The target is a PRC-barrel domain protein from Clostridium.

Target sequence: MYRIKDFMLMDVINIERKRIGFIKDILISFNNRCLLGFCISPFRIFNKNLFVHIQDVITFNSSIVVKDTSIKQGLMISEIRGMDVVDINGDLLGMVEDFIFEKRDFKITGVVVSTGFIRNIIHGKKIFLIKDLILGEKNILYFSKNSKISFLTIPHELREVNKYE

Starting binder sequence: SLEQLVRRVIATLERRLQELQDEEERNGPTDSEEKRDRRELFIKQLIVAIDELGIVLGLFEAGDPAAARRFAFHLGSHAPLLAAVFQ

Backbone model:
């Protein structure tokens, strides 16, 4: 298993052996619990970001080699890291820090949640199973695995352009 | 205010990023590989730090200053470049 931070800052090389940038952010489908691709920063601050769909990645080593770039597809992790995780009572459990996923199929299994800023909670991190989480407009809802109760109290899911094949 | 502090830090980091990019253009061919690698890593870290601080500003613009403060604290705890800003 790995974390999203294990991809950060990796060089991205195209099939013409040119370094086109580095991984600055990662694109996911929260509802389908999978990695969709990468946001690539050029080294110059005024150049546009590029995007790569995961199916266009040829190799994963110390850098990644890609056969093509794409349009942005999915949610950037940076958009989700600003979100709180709350329980069914509305109590703050923490803030999204990272994601844990399988290398073989790029499925997301866990969400790392930071709690170090909450008074009366010992500094630390908790790992939530992504199946127990629902993405809302402003925050992420944690369930106790009782799906009937959860459906009655679930915030509206964040609506994004999530196209993947 | 925290929002003003974040804006000043972003401006400072953008200036430092430009200085490093200018240094690479000016000195890159003659610098050692180790020095070029260190400079490039710092450039990458500055780009990411600027984006992360942009999230804090986005939360202020969305009208959620409590979330902005929580995220700023998180950045200071987990990003060495930003630790001194939010200590």
């Amino acid at each position: 298993m790995y974390r999203i931070k294990d991809f950060m800052l990796m060089d991205v090389i195209n099939i013409e052996r040119k370094r086109i940038g580095f991984i600055k952010d990662i694109l996911i489908s929260f509802n389908n619990r999978c990695l969709l691709g990468f946001c690539i920063s050029p080294f110059r601050i005024f150049n546009k970001n590029l995007f790569v769909h995961i199916q266009d990645v040829i190799t994963f080593n110390s850098s990644i080699v890609v056969k093509d770039t794409s349009i942005k597809q999915g949610l950037m992790i940076s958009e989700i890291r600003g979100m709180d995780v709350v329980d069914i009572n509305g109590d703050l459990l923490g803030m999204v820090e990272d994601f844990i996923f399988e290398k073989r199929d790029f499925k997301i299994t866990g969400v790392v949640v930071s709690t170090g800023f909450i008074r009366n909670i010992i500094h630390g991190k908790k790992i939530f199973l992504i199946k127990d989480l629902i993405l809302g407009e402003k925050n992420i809802l944690y369930f106790s695995k009782n799906s009937k109760i959860s459906f009655l109290t679930i915030p509206h899911e964040l609506r994004e352009v999530n196209k993947y094949e | 205010s925290l929002e003003q502090l974040v804006r000043r830090v972003i401006a400072t980091l953008e200036r430092r990023l430009q200085e490093l990019q200018d240094e690479e253009e000016r000195n890159g061919p003659t610098d050692s590989e180790e020095k070029r690698d260190r400079r490039e890593l710092f450039i990458k870290q500055l780009i990411v730090a600027i984006d992360e601080l942009g999230i804090v500003l986005g939360l202020f613009e969305a009208g959620d200053p409590a979330a902005a403060r929580r995220f700023a604290f998180h950045l200071g705890s987990h990003a060495p470049l930003l630790a001194a800003v939010f200590q």

Every structure and binding effect described here is computed, and none is measured.

Q: Assess whether Q45A, in the binder's second helix, damages predicted binding.

A: It does; predicted binding suffers, so the starting binder remains the parent sequence, the baseline for the next step. Q45 only grazes target L9, yet the alanine variant has no reliable pose. So light a contact does not explain the loss.

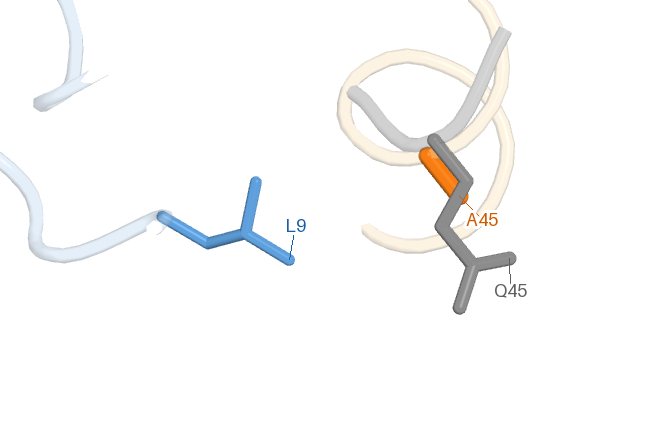
Q45A beside target L9, with the old side chain gray, the new one orange and target residues blue. In every panel, a dashed line is a polar contact in that particular model; the text counts only contacts that most of the models share.

Q: Will Q21E, in the first helix, strengthen modelled binding?

A: No, it stays about as strong, and the swap is dropped. Q21 hydrogen-bonds to the backbone of target F43, whereas glutamate merely brushes that loop at F43, R44 and I45. The bond seems dispensable.

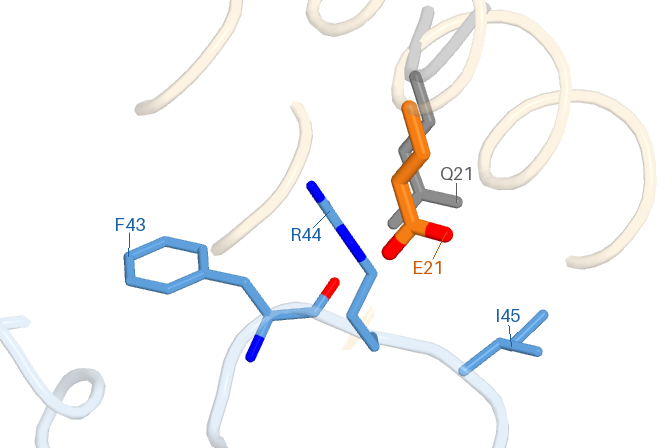
Q21E with target F43, R44 and I45.

Q: Suppose K44R were present in the second helix. Would the predicted binder be poorer?

A: Yes, poorer, so lysine stays. K44 lies against target L9, F22 and F43, hydrogen-bonds to the L9 backbone and forms a salt bridge with D11. Arginine yields no dependable pose despite keeping the charge, perhaps because its broad tip fits badly.

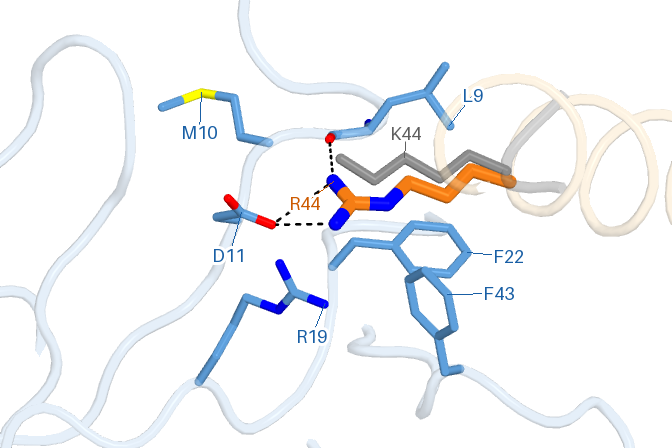
K44R with target residues including L9, D11, F22 and F43.

Q: If E25P were made in the first helix, would computed binding suffer?

A: No, it would hold steady; the swap is not kept. E25's faint touch on target R44 disappears. Elsewhere, binder I47 gains target F43 while binder V48 loses M8, possibly an even trade.

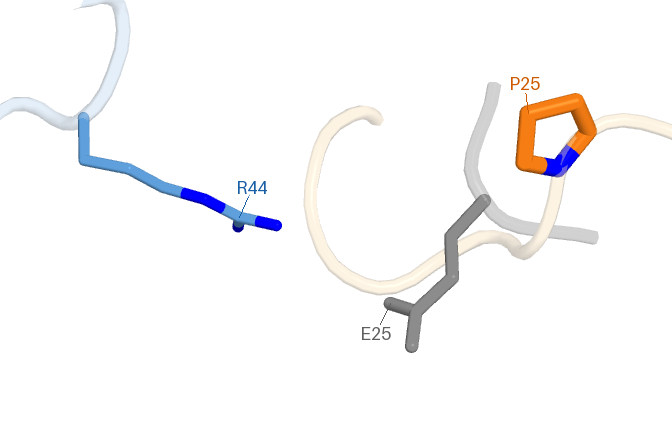
E25P near target R44.

Q: Is the F71Y variant, altered in the third helix, predicted to bind more strongly?

A: No, it appears comparable, and F71 stays. Both rings rest on target R81 and G82, but tyrosine loses the M95 contact, apparently at little cost.

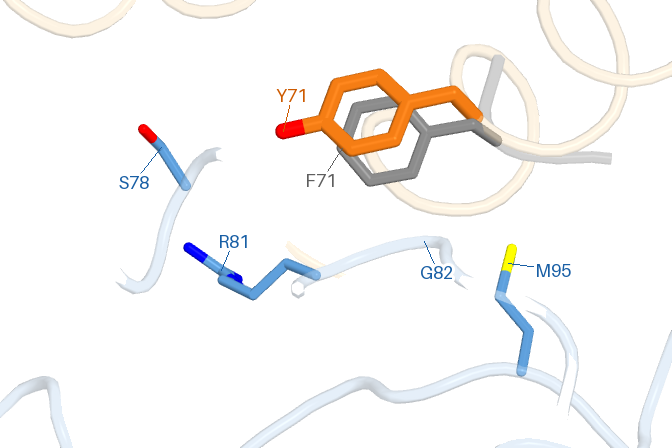
F71Y with target S78, R81, G82 and M95.

Q: Assess whether Q4G, in the first helix, damages predicted binding.

A: It doesn't; predicted binding improves, and Q4G enters the parent sequence. Neither residue makes lasting contact with the target, so the contacts leave this gain unexplained.

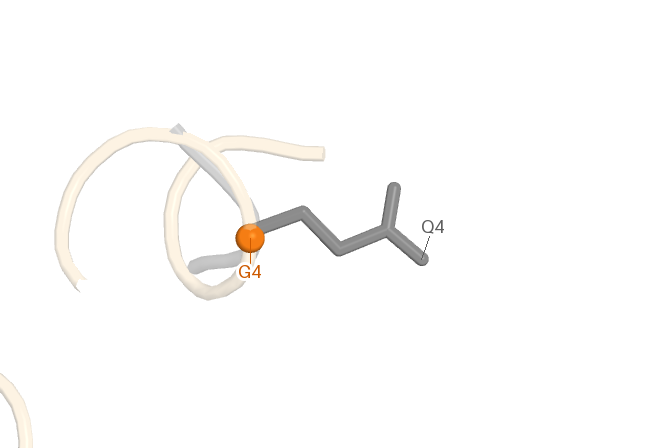
Q4G, with no target residue near enough to draw.

Q: Will D51S, in the second helix, let the modelled binder engage the target more strongly?

A: Yes, more strongly, and it joins Q4G in the parent sequence. D51 both touches target K24 and forms a salt bridge with it; serine keeps only the touch. The charge pair may not repay the cost of stripping water from aspartate.

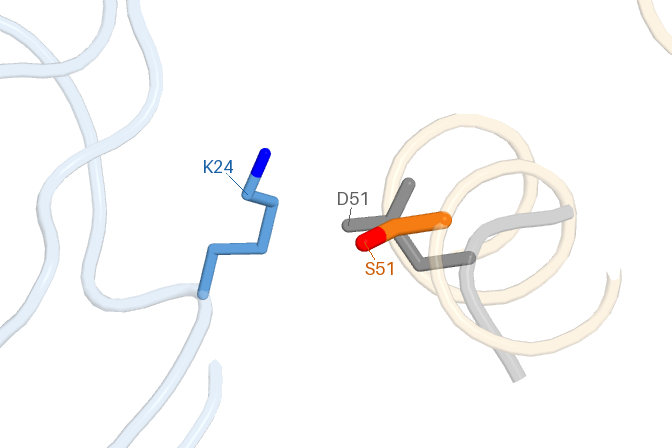
D51S beside target K24.

Q: Suppose K44L were present. Would the predicted binder be poorer?

A: Yes, much poorer, and the swap is discarded. No reliable pose emerges. Leucine is hydrophobic like lysine's stem, but lacks the amino group that bonds to target D11 and the L9 backbone, a likely reason for the loss.

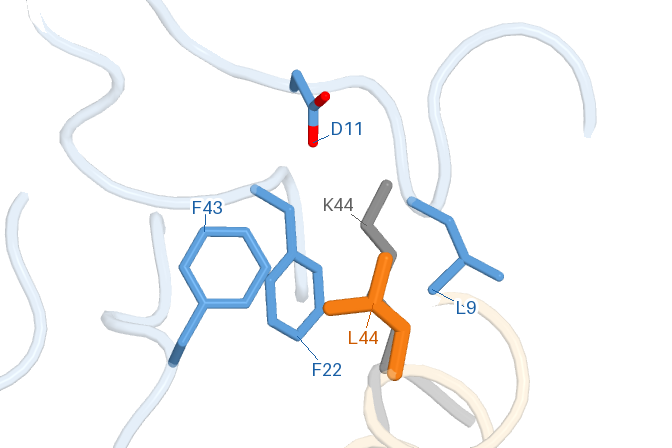
K44L laid onto the parent sequence's pose, with target L9, D11, F22 and F43.

Q: If K44W were made, would computed binding suffer?

A: Yes, severely, so it is not kept. The model finds no settled pose. Tryptophan cannot pair charges with target D11, and its rigid rings probably crowd the space that lysine occupies between L9, F22 and F43.

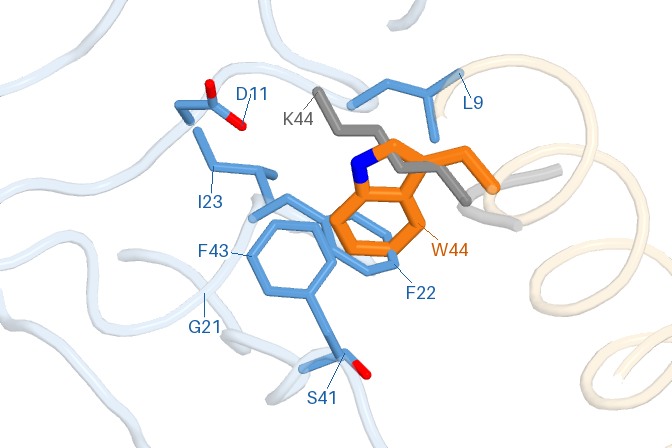
K44W laid onto the parent sequence's pose, with target residues including L9, D11, F22 and F43.

Q: Is the K44I variant predicted to bind more strongly?

A: No, it appears to bind far more weakly, again without a trustworthy pose, and K44 stays. Short, branched isoleucine offers nothing to target D11. Together with K44R, these swaps suggest that the site needs both positive charge and a slender shape.

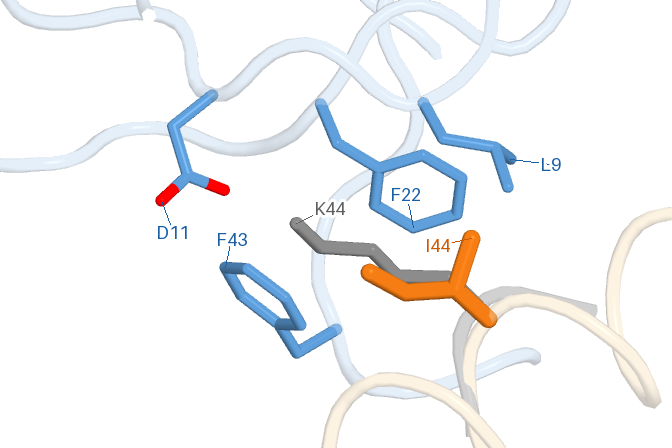
K44I laid onto the parent sequence's pose, with target L9, D11, F22 and F43.

Q: Assess whether V48I, in the second helix, damages predicted binding.

A: It does; predicted binding suffers greatly, and valine is retained. V48 sits against target M8 and K24. Isoleucine keeps K24 but trades M8 for L9 and F22, which binder K44 also touches. The extra carbon may crowd a snug site.

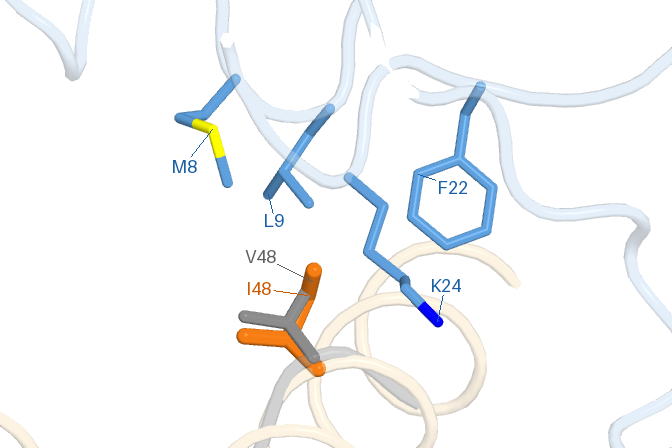
V48I with target M8, L9, F22 and K24.

Q: Will H74E, in the third helix, strengthen modelled binding?

A: No, it becomes far weaker, so histidine stays. H74 lies against target G82, M95 and E97 and hydrogen-bonds to the V96 backbone. Glutamate leaves the pose uncertain, plausibly because it removes the ring and brings negative charge near E97.

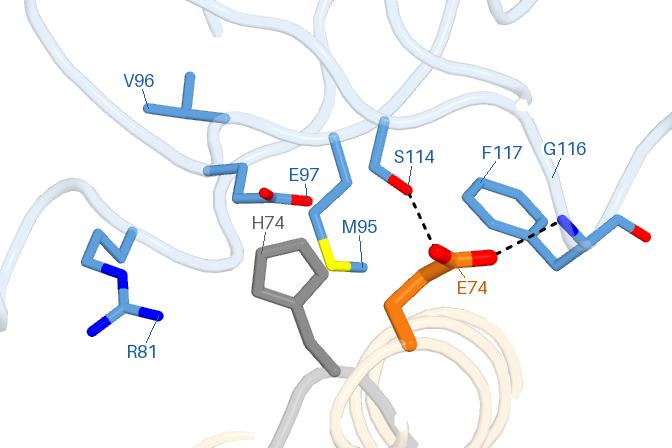
H74E with target residues including M95, V96 and E97.

Q: Suppose A72Q were present in the third helix. Would the predicted binder be poorer?

A: No, far better, and A72Q is added to the parent sequence. Neither residue holds a contact with the target, but the pose shifts. Binder R69 takes over the salt bridge to target D84 from R70 and settles against L92 and M95. Binder S51 leaves target K24, and F71 leaves G82. The gain probably comes from this reseating, though the contacts do not reveal how glutamine causes it.

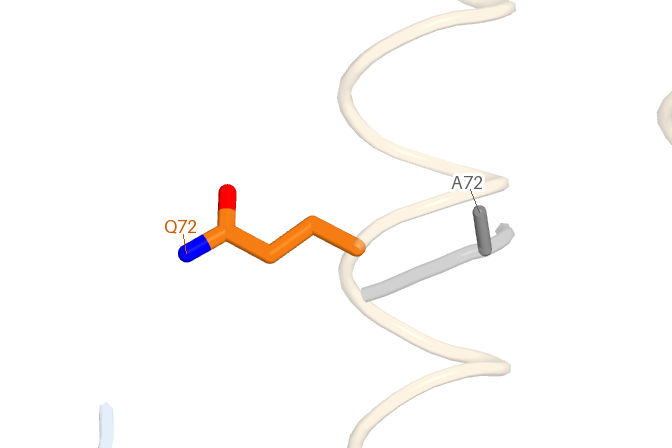
A72Q, with no target residue close enough to show.

Q: If E52Q were made in the second helix, would computed binding suffer?

A: No, it would hold steady, and the parent sequence is unchanged. Glutamine still touches target S78 but gives up the salt bridge to R81, and binder H74 loses the hydrogen bond it now makes to the R81 backbone. Neither link seems essential.

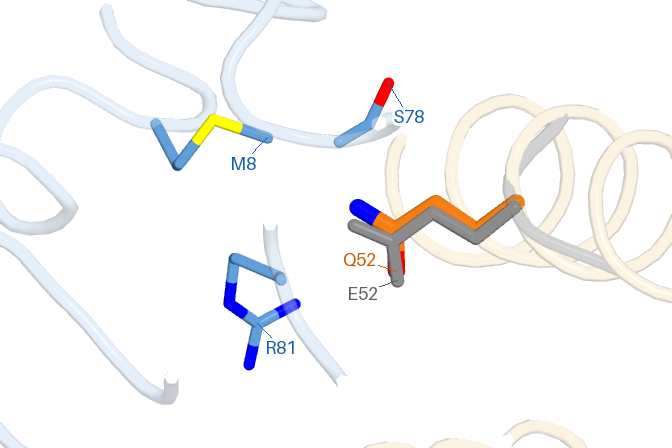
E52Q with target M8, S78 and R81.

Q: Is the R70Q variant, altered in the third helix, predicted to bind more strongly?

A: No, it appears to bind more weakly, so arginine stays. In the shifted pose, R70 hydrogen-bonds to the backbones of target E79 and R81 and lies against G82 and M83. Glutamine keeps only G82, probably lacking arginine's reach and multiple hydrogen-bond donors. Binder R69 also loses target L92, and H74 loses its bond to R81.

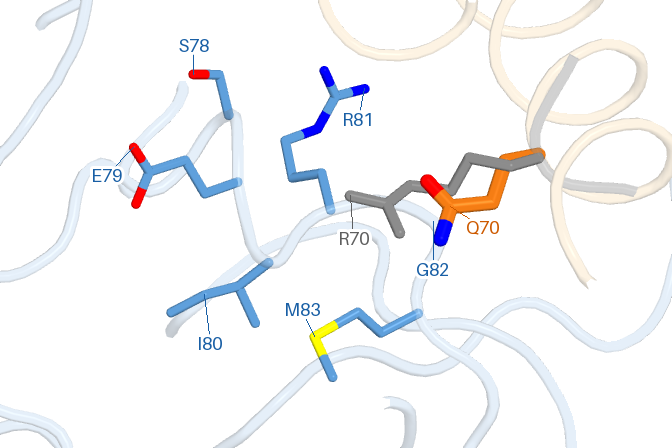
R70Q with target residues S78 through M83.

Q: Assess whether F42R, in the second helix, damages predicted binding.

A: It doesn't; predicted binding is stable, and the swap is left out. Neither side chain consistently meets the target, which may be why so different a residue is tolerated.

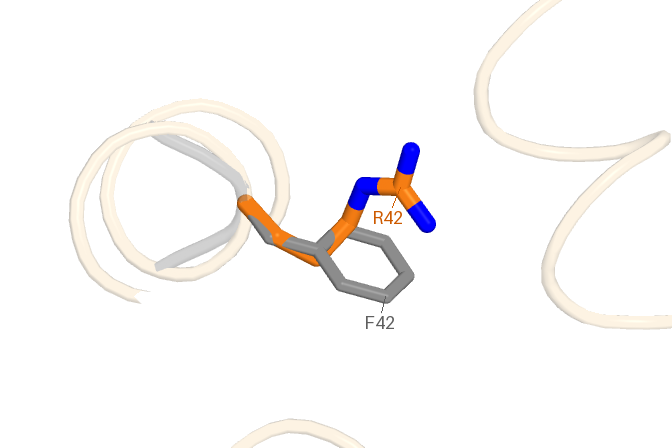
F42R, with no target residue within drawing range.

Q: Will I55Y, in the second helix, let the modelled binder engage the target more strongly?

A: No, about as strongly, so I55 remains. Isoleucine touches target S78 and E79, tyrosine only E79. Binder S51 regains target K24, while binder L17, R69 and F73 lose I45, L92 and M95, respectively. The ring seems to rearrange the packing without net benefit.

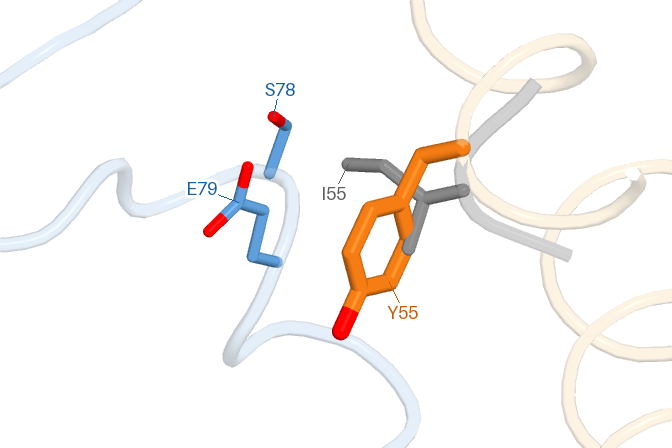
I55Y with target S78 and E79.

Q: Suppose E52S were present. Would the predicted binder be poorer?

A: No, about as good as before, and the swap is not adopted. Serine loses both target S78 and the R81 salt bridge; binder R69 again leaves target L92, and H74 loses its bond to R81. As with E52Q, the charge pair appears optional.

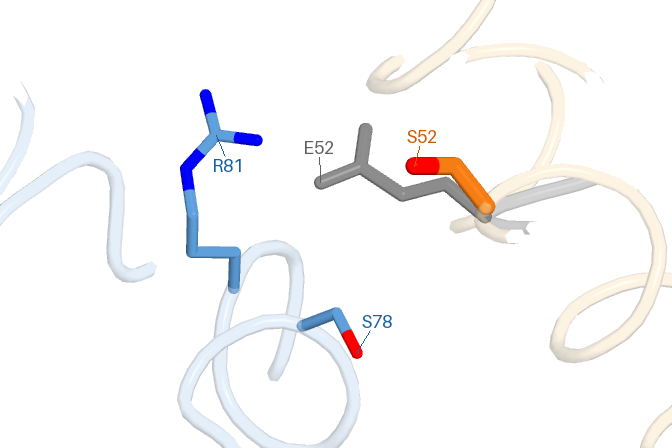
E52S with target S78 and R81.

The best design carries Q4G+D51S+A72Q. It is predicted to bind far better than the start, with a confidently modelled interface.

Final binder sequence: SLEGLVRRVIATLERRLQELQDEEERNGPTDSEEKRDRRELFIKQLIVAISELGIVLGLFEAGDPAAARRFQFHLGSHAPLLAAVFQ

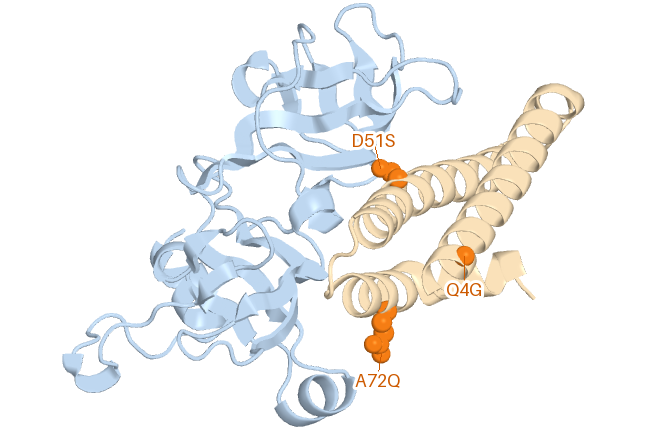
The whole final complex, target pale blue and binder pale orange, with side chains that differ from the start as orange spheres.

Against this target, the predictions favor lysine at binder position 44, its stem along target L9, F22 and F43 and its tip bonded to D11 and the L9 backbone. Beside it they favor compact valine at 48, against target M8 and K24, and serine over aspartate at 51. On the third helix they favor arginine at 70, bonding to the target backbone at E79 and R81. Binder R69 at target D84 and F73 across R81, G82 and M95 to E97 complete that face, though neither is tested by a swap.

The predictions also favor glutamine at binder positions 45 and 72 and glycine at 4, for reasons direct contacts do not explain, while 21, 25, 42, 52, 55 and 71 tolerate the swaps tried. They argue against replacing K44, even with arginine, enlarging V48 to isoleucine, shortening R70 to glutamine, or putting glutamate at 74, which sits by target E97 in the earlier pose.